User: The target is an RNA polymerase sigma-70 factor (ECF subfamily) from Marinicella, and the binder is a 65-residue minibinder.
Target sequence: MVMQTEKIYIEYLLIQAQMGESVALQKLMPLIQQKMLSYAKRIMQGSADAEDCVQDAMMVVLKKLAQLKDPKAFHGWMYRVINTRCQDHWRRSHANRHGHRVDDMDPQAAAFQTESGEVREQVMDIKKAMSQLPQIQQSVIYLFYFEGFKVAEVAKILEKPAGTIKSLLFDARAAIKSFLKQE
Starting binder: MSEYFKIIEKEFKKALKAKNEALEELKKGGLSDEEYADIKLDILLAFYPVYDLYQQAKKIEEKQQ

Predicted starting complex, target first:
């Protein structure tokens, strides 16, 4: 329910921005930037790489925002854009670098807390389990559970067969469940 | 704070309460280790996306003051 509320709000802001409402654009930009950043941070294993991916993706989105005819199609398209930029950054990083640092979820940025220590601890358990998944499984879990895309929509975003998405979901759930048992 | 953020925050508080209640019921259960883990995962996967959305909305709200 609440995930659909956010999508409807973004669609509303998109329509208003296409009509020339500058306030709607000002509200829309931080929302889509934050959504792409949340995705990129999970699959790029480092905030610096994630920010570069988001910067690239935002330029693509802004250039084509006025050309989008169907606001409901925006969400899947946006995730395809950010996923493509993350894959491009991944390829460039592996072509040109060595001595890499494997940053986890950017623990220094975890200063966003206003929740109780109990809630924070429970969230950290599942975040740790998810962070141990292969990149593709992290993408599939995020798109399916966090964004509520159907399997067919996830398949289009990630350019994988629907049967492959189902298998990846099953494997990801099994891995997370195994991690939670050991705690 | 914006009307959008108020709606998201209300939904977060509901989800947090529901998660806590479900986890307490799970602890009462006499379930196998496999059943416990499976149900716990479902509870957390229903909650974590709402927590994540709330954190995203909060970052945006703090920047706008």
């Amino acid at each position: 329910m609440v995930m659909q509320t956010e999508k409807i709000y973004i669609e509303y802001l998109l329509i208003q921005a296409q009509m020339g409402e500058s306030v709607a654009l000002q509200k829309l930009m931080p929302l889509i930037q934050q959504k792409m950043l949340s995705y990129a941070k999970r699959i790029m294993q480092g905030s610096a790489d994630a920010e570069d991916c988001v910067q690239d993706a935002m330029m693509v989105v802004l250039k084509k925002l006025a050309q989008l005819k169907d606001p409901k199609a925006f969400h899947g398209w946006m995730y395809r854009v950010i996923n493509t930029r993350c894959q491009d950054h991944w390829r460039r990083s592996h072509a040109n670098r060595h001595g890499h640092r494997v940053d986890d979820m950017d623990p220094q940025a975890a200063a966003f807390q206003t929740e109780s220590g109990e809630v924070r601890e429970q969230v950290m358990d599942i975040k740790k389990a998810m962070s141990q998944l292969p990149q593709i499984q992290q993408s599939v879990i995020y798109l399916f559970y966090f964004e509520g895309f159907k399997v067919a929509e996830v398949a289009k975003i990630l350019e994988k067969p629907a049967g492959t998405i189902k298998s990846l979901l099953f494997d990801a759930r099994a891995a997370i469940k195994s991690f939670l048992k050991q705690e | 704070m914006s009307e959008y953020f108020k709606i998201i925050e209300k939904e977060f508080k509901k989800a947090l309460k529901a998660k806590n209640e479900a986890l307490e019921e799970l602890k009462k259960g006499g379930l196998s280790d496999e059943e416990y883990a499976d149900i716990k995962l479902d509870i957390l996967l229903a909650f974590y996306p709402v927590y994540d959305l709330y954190q995203q909305a909060k970052k945006i709200e703090e920047k706008q003051q």
All structures and effects here are computed, each effect by comparing a structure prediction model's scores for the interfaces, and none is measured. Take L45E/D52Q first. Both residues sit on the binder's second helix: L45 packs against the target's I126 and Y145, while D52 forms a salt bridge with R42 and touches F146. Would this pair of changes be a predicted gain or loss for binding to the target?

Expert: A loss, and a large one by prediction, so the starting design remains the working design. The model doesn't place this variant reliably, so its new contacts can't be read. A likely reason is that L45E puts a charge among greasy neighbours while D52Q gives up the charge that pairs with R42, but the two effects can't be separated.

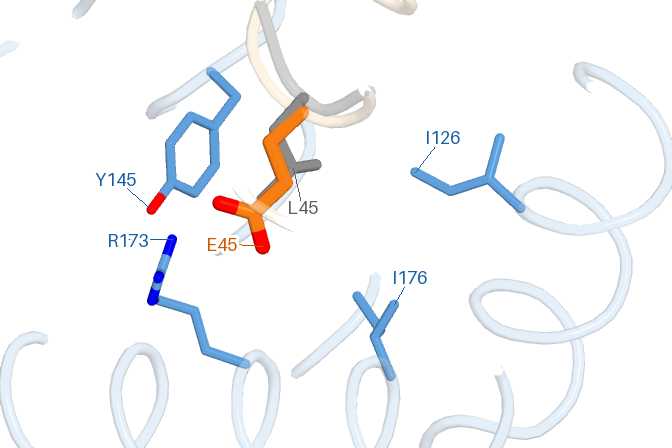
L45E laid onto the earlier design's pose, with the target's I126, Y145, R173 and I176; the old side chain is gray, the new one orange and the target's residues blue. Only one of the repeated predictions is pictured each time, with dashes for its possible hydrogen bonds; a bond that most other predictions lack is treated as absent in the text.

User: Next, F12Y/A37M. F12, on the binder's first helix, has no steady contact with the target. A37, on the second, packs against K177 and K181. Is the F12Y/A37M variant a stronger binder by prediction?

Expert: Yes, predicted stronger, and it becomes the working design. Y12 now hydrogen-bonds to the target's E115 and packs against it, while M37 reaches L180 as well as K181. Probably the added hydroxyl and the longer greasy side chain each give the binder something to hold, though the pair was only judged together.

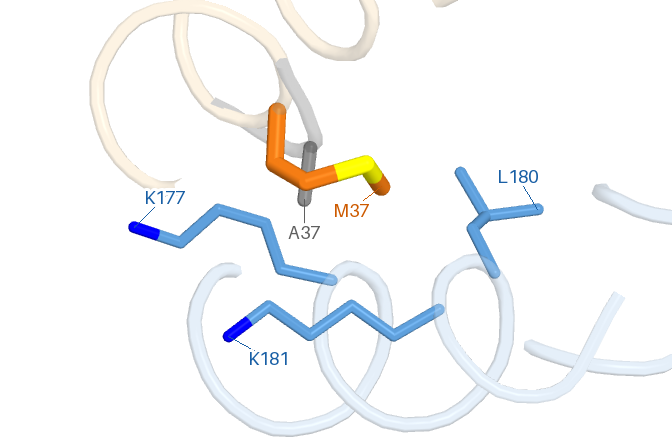
A37M beside the target's K177, L180 and K181.

User: Now Y4E/L16K/K59A. On the first helix, Y4 hydrogen-bonds to the target's E6 and packs on E6, Y9 and L31, and L16 packs on V119. On the second, K59 only grazes Q34. Could you say whether this is predicted to be a favourable change for binding the target?

Expert: Unfavourable: the predicted binding is weaker, and the working design stays as it was. E4 has no steady contact, K16 still lies against V119, and A59 touches nothing. The clearest suspect is Y4E, which swaps an aromatic ring for a negative charge close to the target's own negative E6. The other two changes may contribute.

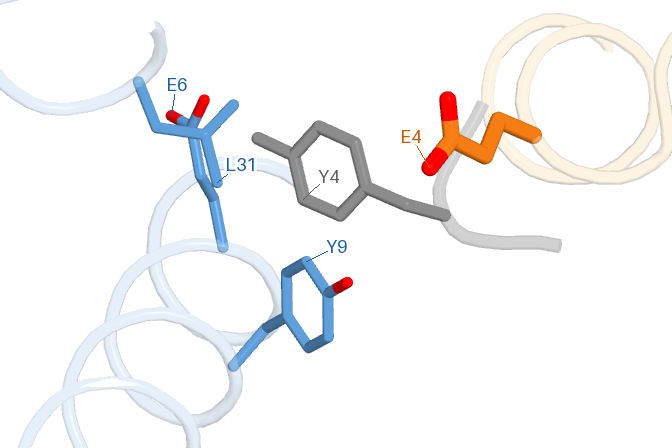
Y4E beside the target's E6, Y9 and L31.

User: M37F/D38S, then, on the second helix. M37 packs on the target's L180 and K181; D38 packs on K177 and forms a salt bridge with it. Predicted gain, loss or no change?

Expert: Gain. The predicted binding improves, and this is the new working design. F37 covers K177, L180 and K181, and S38 keeps hold of K177 through a hydrogen bond instead of a salt bridge. The larger ring probably covers more of this patch, where lysines' long carbon chains flank a leucine. Which change matters more isn't shown.

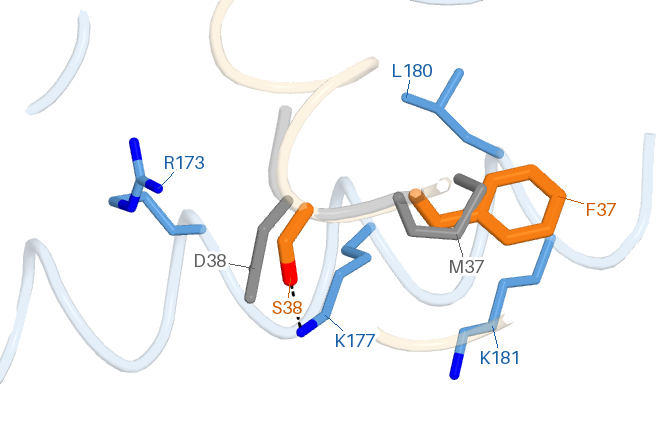
M37F and D38S beside the target's R173, K177, L180 and K181.

User: What about Y4W/Y51I? Y4 still holds the target's E6, Y9 and L31. Y51, on the second helix, packs on E115, V119 and V123. Would that be a predicted gain or a loss?

Expert: A loss, predicted to be large, so the working design is unchanged. Again the model gives no trustworthy placement, so the contacts can't explain the result. Y51I does remove an aromatic ring from a spot lined by valines, but whether that or Y4W does the harm is open.

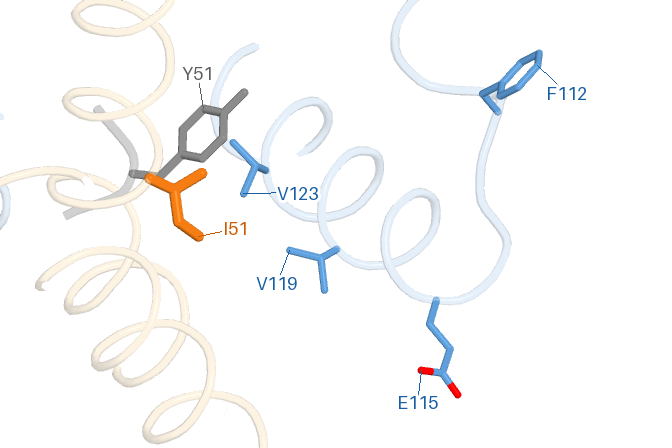
Y51I beside the target's F112, E115, V119 and V123.

User: Try Y4M/L44W/Y51V. Y4 and Y51 have the contacts just described, and L44, on the second helix, lies only lightly against the target's I126 and L180. Is this variant a stronger binder by prediction?

Expert: No, it's predicted to be a far weaker one, and the working design stays. M4 packs on T5, E6 and Y9 but loses the hydrogen bond to E6 and the contact with L31. V51 keeps only V123. W44 packs on I126, which doesn't rescue the design. The smaller V51 probably fills its site less well, though three changes share the blame.

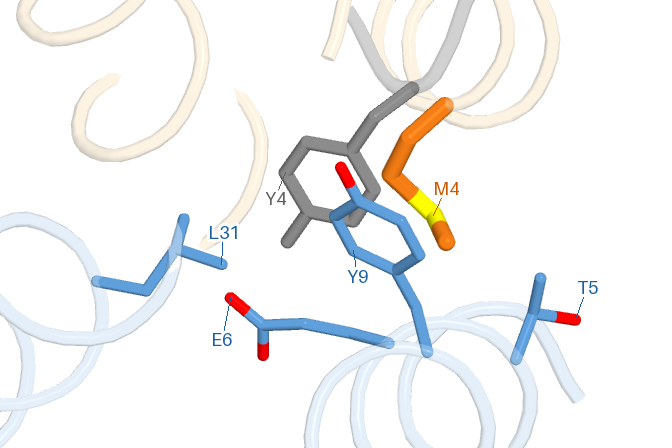
Y4M beside the target's T5, E6, Y9 and L31.

User: E11L/L16V/F37M next. On the first helix, E11 packs on the target's V2 and L16 on V119; on the second, F37 covers K177, L180 and K181. Is this predicted to be favourable for binding the target?

Expert: No, unfavourable: predicted binding is weaker, and the working design stands. L11 reaches T5 as well as V2, V16 only skims V119, and M37 touches the same three residues F37 did. The shorter V16 plausibly reaches less far, but the contacts don't settle which change costs most.

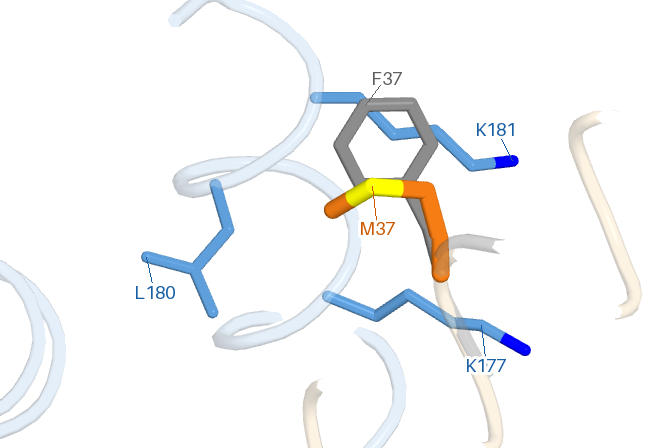
F37M beside the target's K177, L180 and K181.

User: And E34A/L53F, both on the second helix? E34 forms salt bridges with the target's K177 and K181; L53 packs on V2 and E6. Gain, loss or no change, by prediction?

Expert: Loss, and a large one in the predictions, so nothing is carried forward. A34 has no steady contact, while F53 touches the same V2 and E6 as before. The likelier cause is therefore the missing negative charge opposite two lysines, although the binder's Y4 also loses its hydrogen bond to E6.

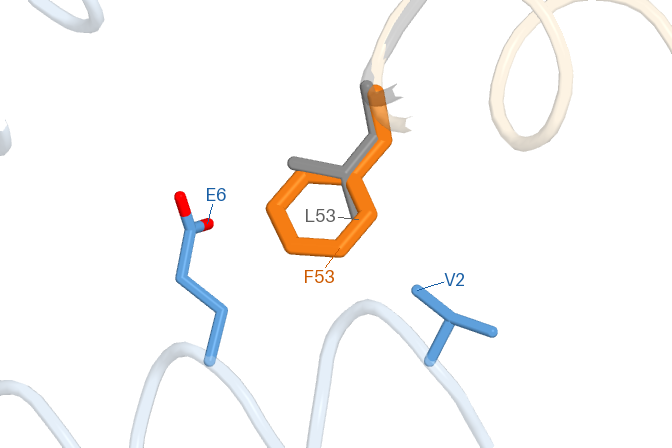
L53F beside the target's V2 and E6.

User: E11F/S38E/P49V: E11 packs on the target's V2, S38 hydrogen-bonds to K177, and P49, on the second helix, packs on Y145 and F146. Would these be a predicted gain or a loss?

Expert: A loss: weaker predicted binding, with the working design kept. On paper the new contacts look good. F11 still packs on V2, E38 forms salt bridges with R173 and K177, and V49 keeps Y145 and F146. Elsewhere, the binder's V50 loses V2 and L53 loses E6, but the contacts don't really explain the result.

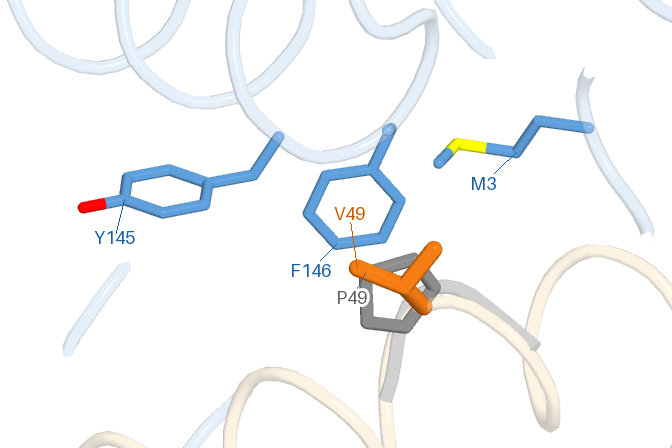
P49V beside the target's M3, Y145 and F146.

User: I7M/L41T/Y51F. I7, on the first helix, just brushes the target's T5. On the second, L41 packs on R173, I176 and L180, and Y51 on E115, V119 and V123. Is this variant predicted to bind more strongly?

Expert: Yes, stronger by prediction, and it becomes the working design. M7 packs on T5, T41 keeps only I176, and F51 adds F112 to the residues Y51 already touched. Dropping the hydroxyl probably suits F51's largely greasy surroundings. The gain belongs to the three changes together, since none was isolated.

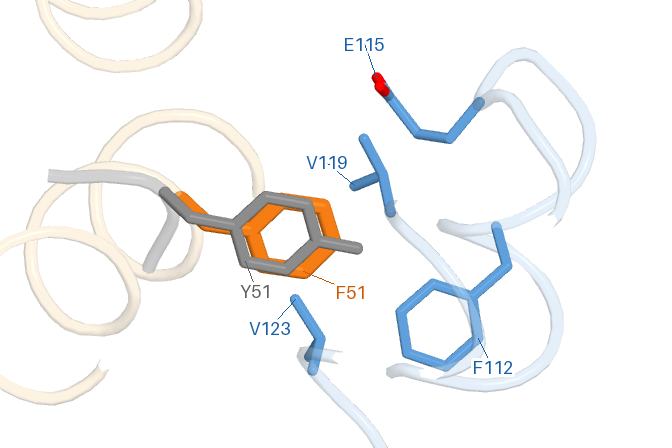
Y51F beside the target's F112, E115, V119 and V123.

User: Then I8R/E11L/K59T. I8 barely meets the target's V2, E11 packs on V2, and K59 sits near K41, a like charge. Could you say whether this is predicted to be favourable?

Expert: Unfavourable, with a large predicted loss; the working design stays. None of the three new residues makes a steady contact. Contacts also vanish elsewhere: the binder's Y4 loses L31, M7 loses T5 and F37 loses K177. I8R probably hurts by setting a charge beside greasy V2, but the changes can't be told apart. Removing K59's like charge brings no visible rescue.

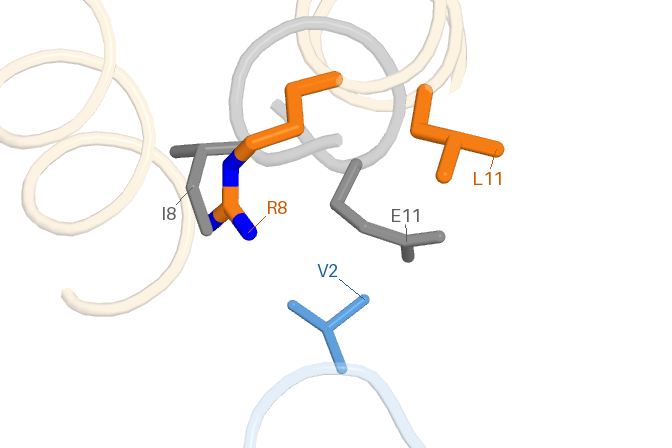
I8R and E11L beside the target's V2.

User: F47H/Y48E, on the second helix: F47 packs on the target's V119, while Y48 hydrogen-bonds to R42 and packs on V123, I126, K127, M130 and F146. Predicted gain, loss or no change?

Expert: Loss. The predicted binding is weaker, and the working design is kept. H47 has no steady contact, and E48 keeps I126, K127 and F146 but loses R42, V123 and M130. A charged side chain likely suits this mostly greasy pocket worse than tyrosine's ring, and F47H may add to the loss.

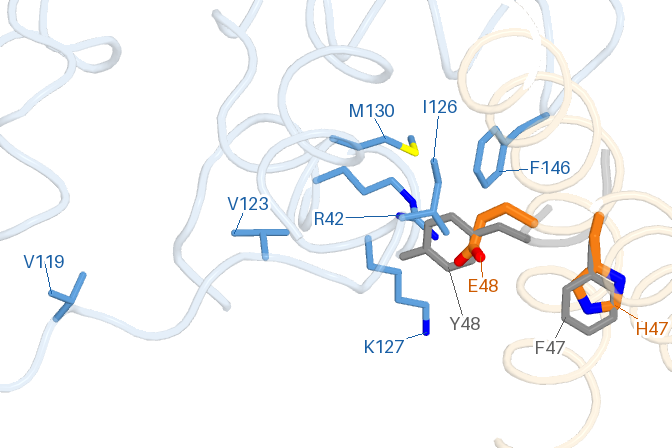
F47H and Y48E beside the target's R42, V119, V123, I126, K127, M130 and F146.

User: Suppose the same tyrosine becomes methionine, in E34D/Y48M. E34 pairs with the target's K177 and K181, and Y48 has the contacts just listed. Would that be a predicted gain or a loss?

Expert: A loss, again with weaker predicted binding and no change to the working design. M48 still packs on V123, I126, K127 and F146, but the hydrogen bond to R42 and the contact with M130 are gone. D34 keeps K177 and loses K181, probably because aspartate is shorter. Either change could be responsible.

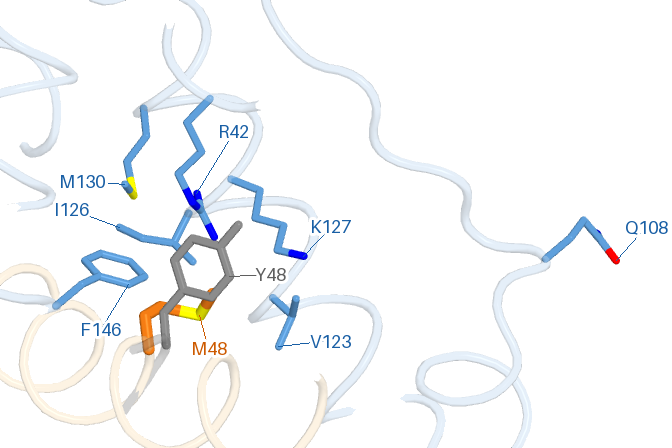
Y48M beside the target's R42, Q108, V123, I126, K127, M130 and F146.

User: S38D/P49G: S38 now only grazes the target's K177, and P49 packs on Y145 and F146. Is this variant a stronger binder by prediction?

Expert: No, it's predicted to bind about as well, so the working design is retained. D38 regains a salt bridge with K177, while G49 scarcely meets F146. A charge gained and a greasy contact lost may offset each other, but that is only an inference from the pair.

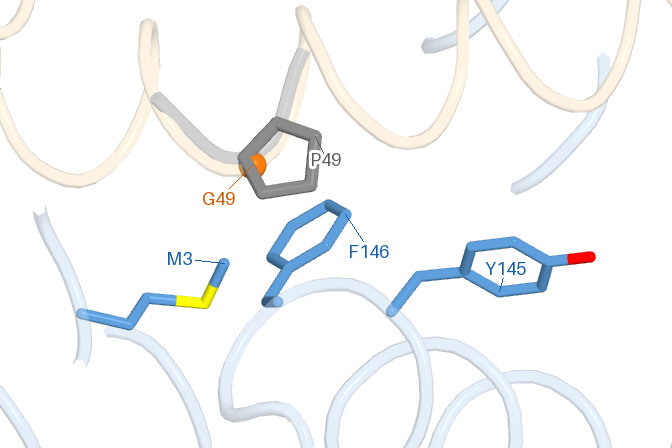
P49G beside the target's M3, Y145 and F146.

User: F37L/L45I. F37 packs on the target's K177, L180 and K181, and L45 on I126, Y145 and I176. Is this predicted to be a favourable change for binding?

Expert: No, unfavourable: weaker predicted binding, and the working design holds. L37 packs only on K181. I45 gives up I126 for M130 while keeping Y145 and I176. Leucine is smaller than phenylalanine, which probably explains the lost cover at position 37; I45 may matter too.

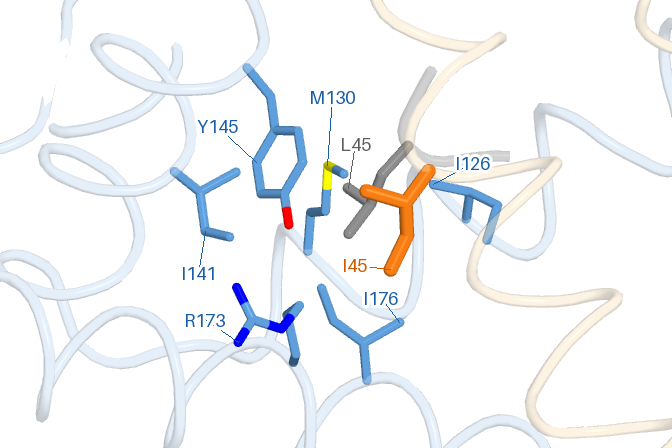
L45I beside the target's I126, M130, I141, Y145, R173 and I176.

User: And Y12K/L44I/I60L? Y12 hydrogen-bonds to the target's E115, L44 packs on I126, and I60, near the end of the second helix, packs on P30, L31 and Q34. Gain, loss or no change in the predictions?

Expert: Loss, and a large one by prediction, so the working design stays. K12 forms a salt bridge with E115, and I44 and L60 keep their predecessors' contacts. The direct contacts therefore don't explain the drop. Elsewhere, the binder's L45 loses I126 and I176, and D52 loses a hydrogen bond to the target's S38.

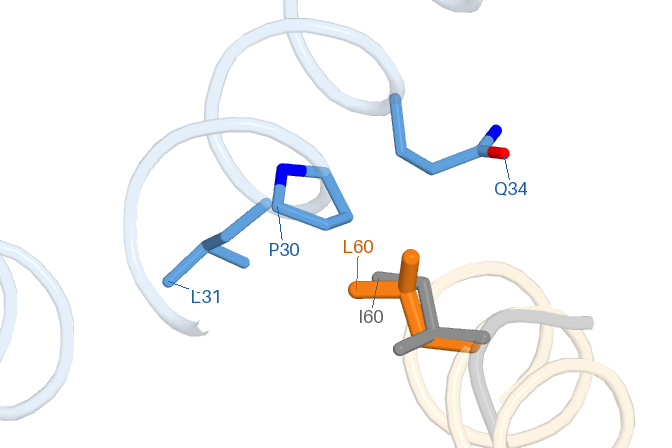
I60L beside the target's P30, L31 and Q34.

User: Which design is best overall, and what do the predictions say this target wants from a binder?

Expert: The best is the working design that gained I7M/L41T/Y51F, on top of F12Y/A37M and M37F/D38S. It is predicted to bind far more strongly than the start.
Final binder: MSEYFKMIEKEYKKALKAKNEALEELKKGGLSDEEYFSIKTDILLAFYPVFDLYQQAKKIEEKQQ

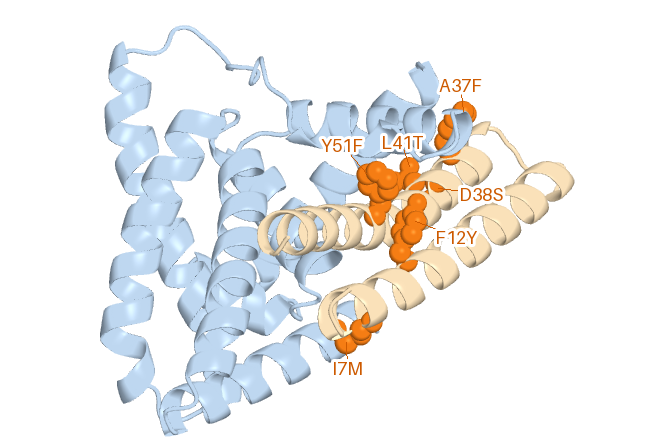
The whole final complex, target pale blue and binder pale orange, with side chains that differ from the start as orange spheres.

The predictions favour a second helix that carries most of the interface. At position 48 they favour tyrosine, which packs in a greasy pocket and hydrogen-bonds to the target's R42; both glutamate and methionine came with losses. Position 51 wants an aromatic ring against V119 and V123, with phenylalanine in the best design and isoleucine and valine only in losing ones. Position 37 wants a large greasy side chain over K177, L180 and K181, phenylalanine above all. Beside it, glutamate at 34 answers the two lysines, and neither alanine nor the shorter aspartate appears in a design that gained. Leucine is favoured at 45.

On the first helix, tyrosine is favoured at 4, near E6, Y9 and L31, and at 12, near E115. Glutamate is best left at 11, since leucine and phenylalanine there appear only in losing designs, even where they touch V2.

What to avoid, then, is charge in the greasy pockets, small side chains where a ring fits, and loss of the negative charge facing K177 and K181. Extra salt bridges are no guarantee, as S38E and Y12K both came with losses. Nearly all these changes were judged in combination, so each lesson is a lean, not a proof.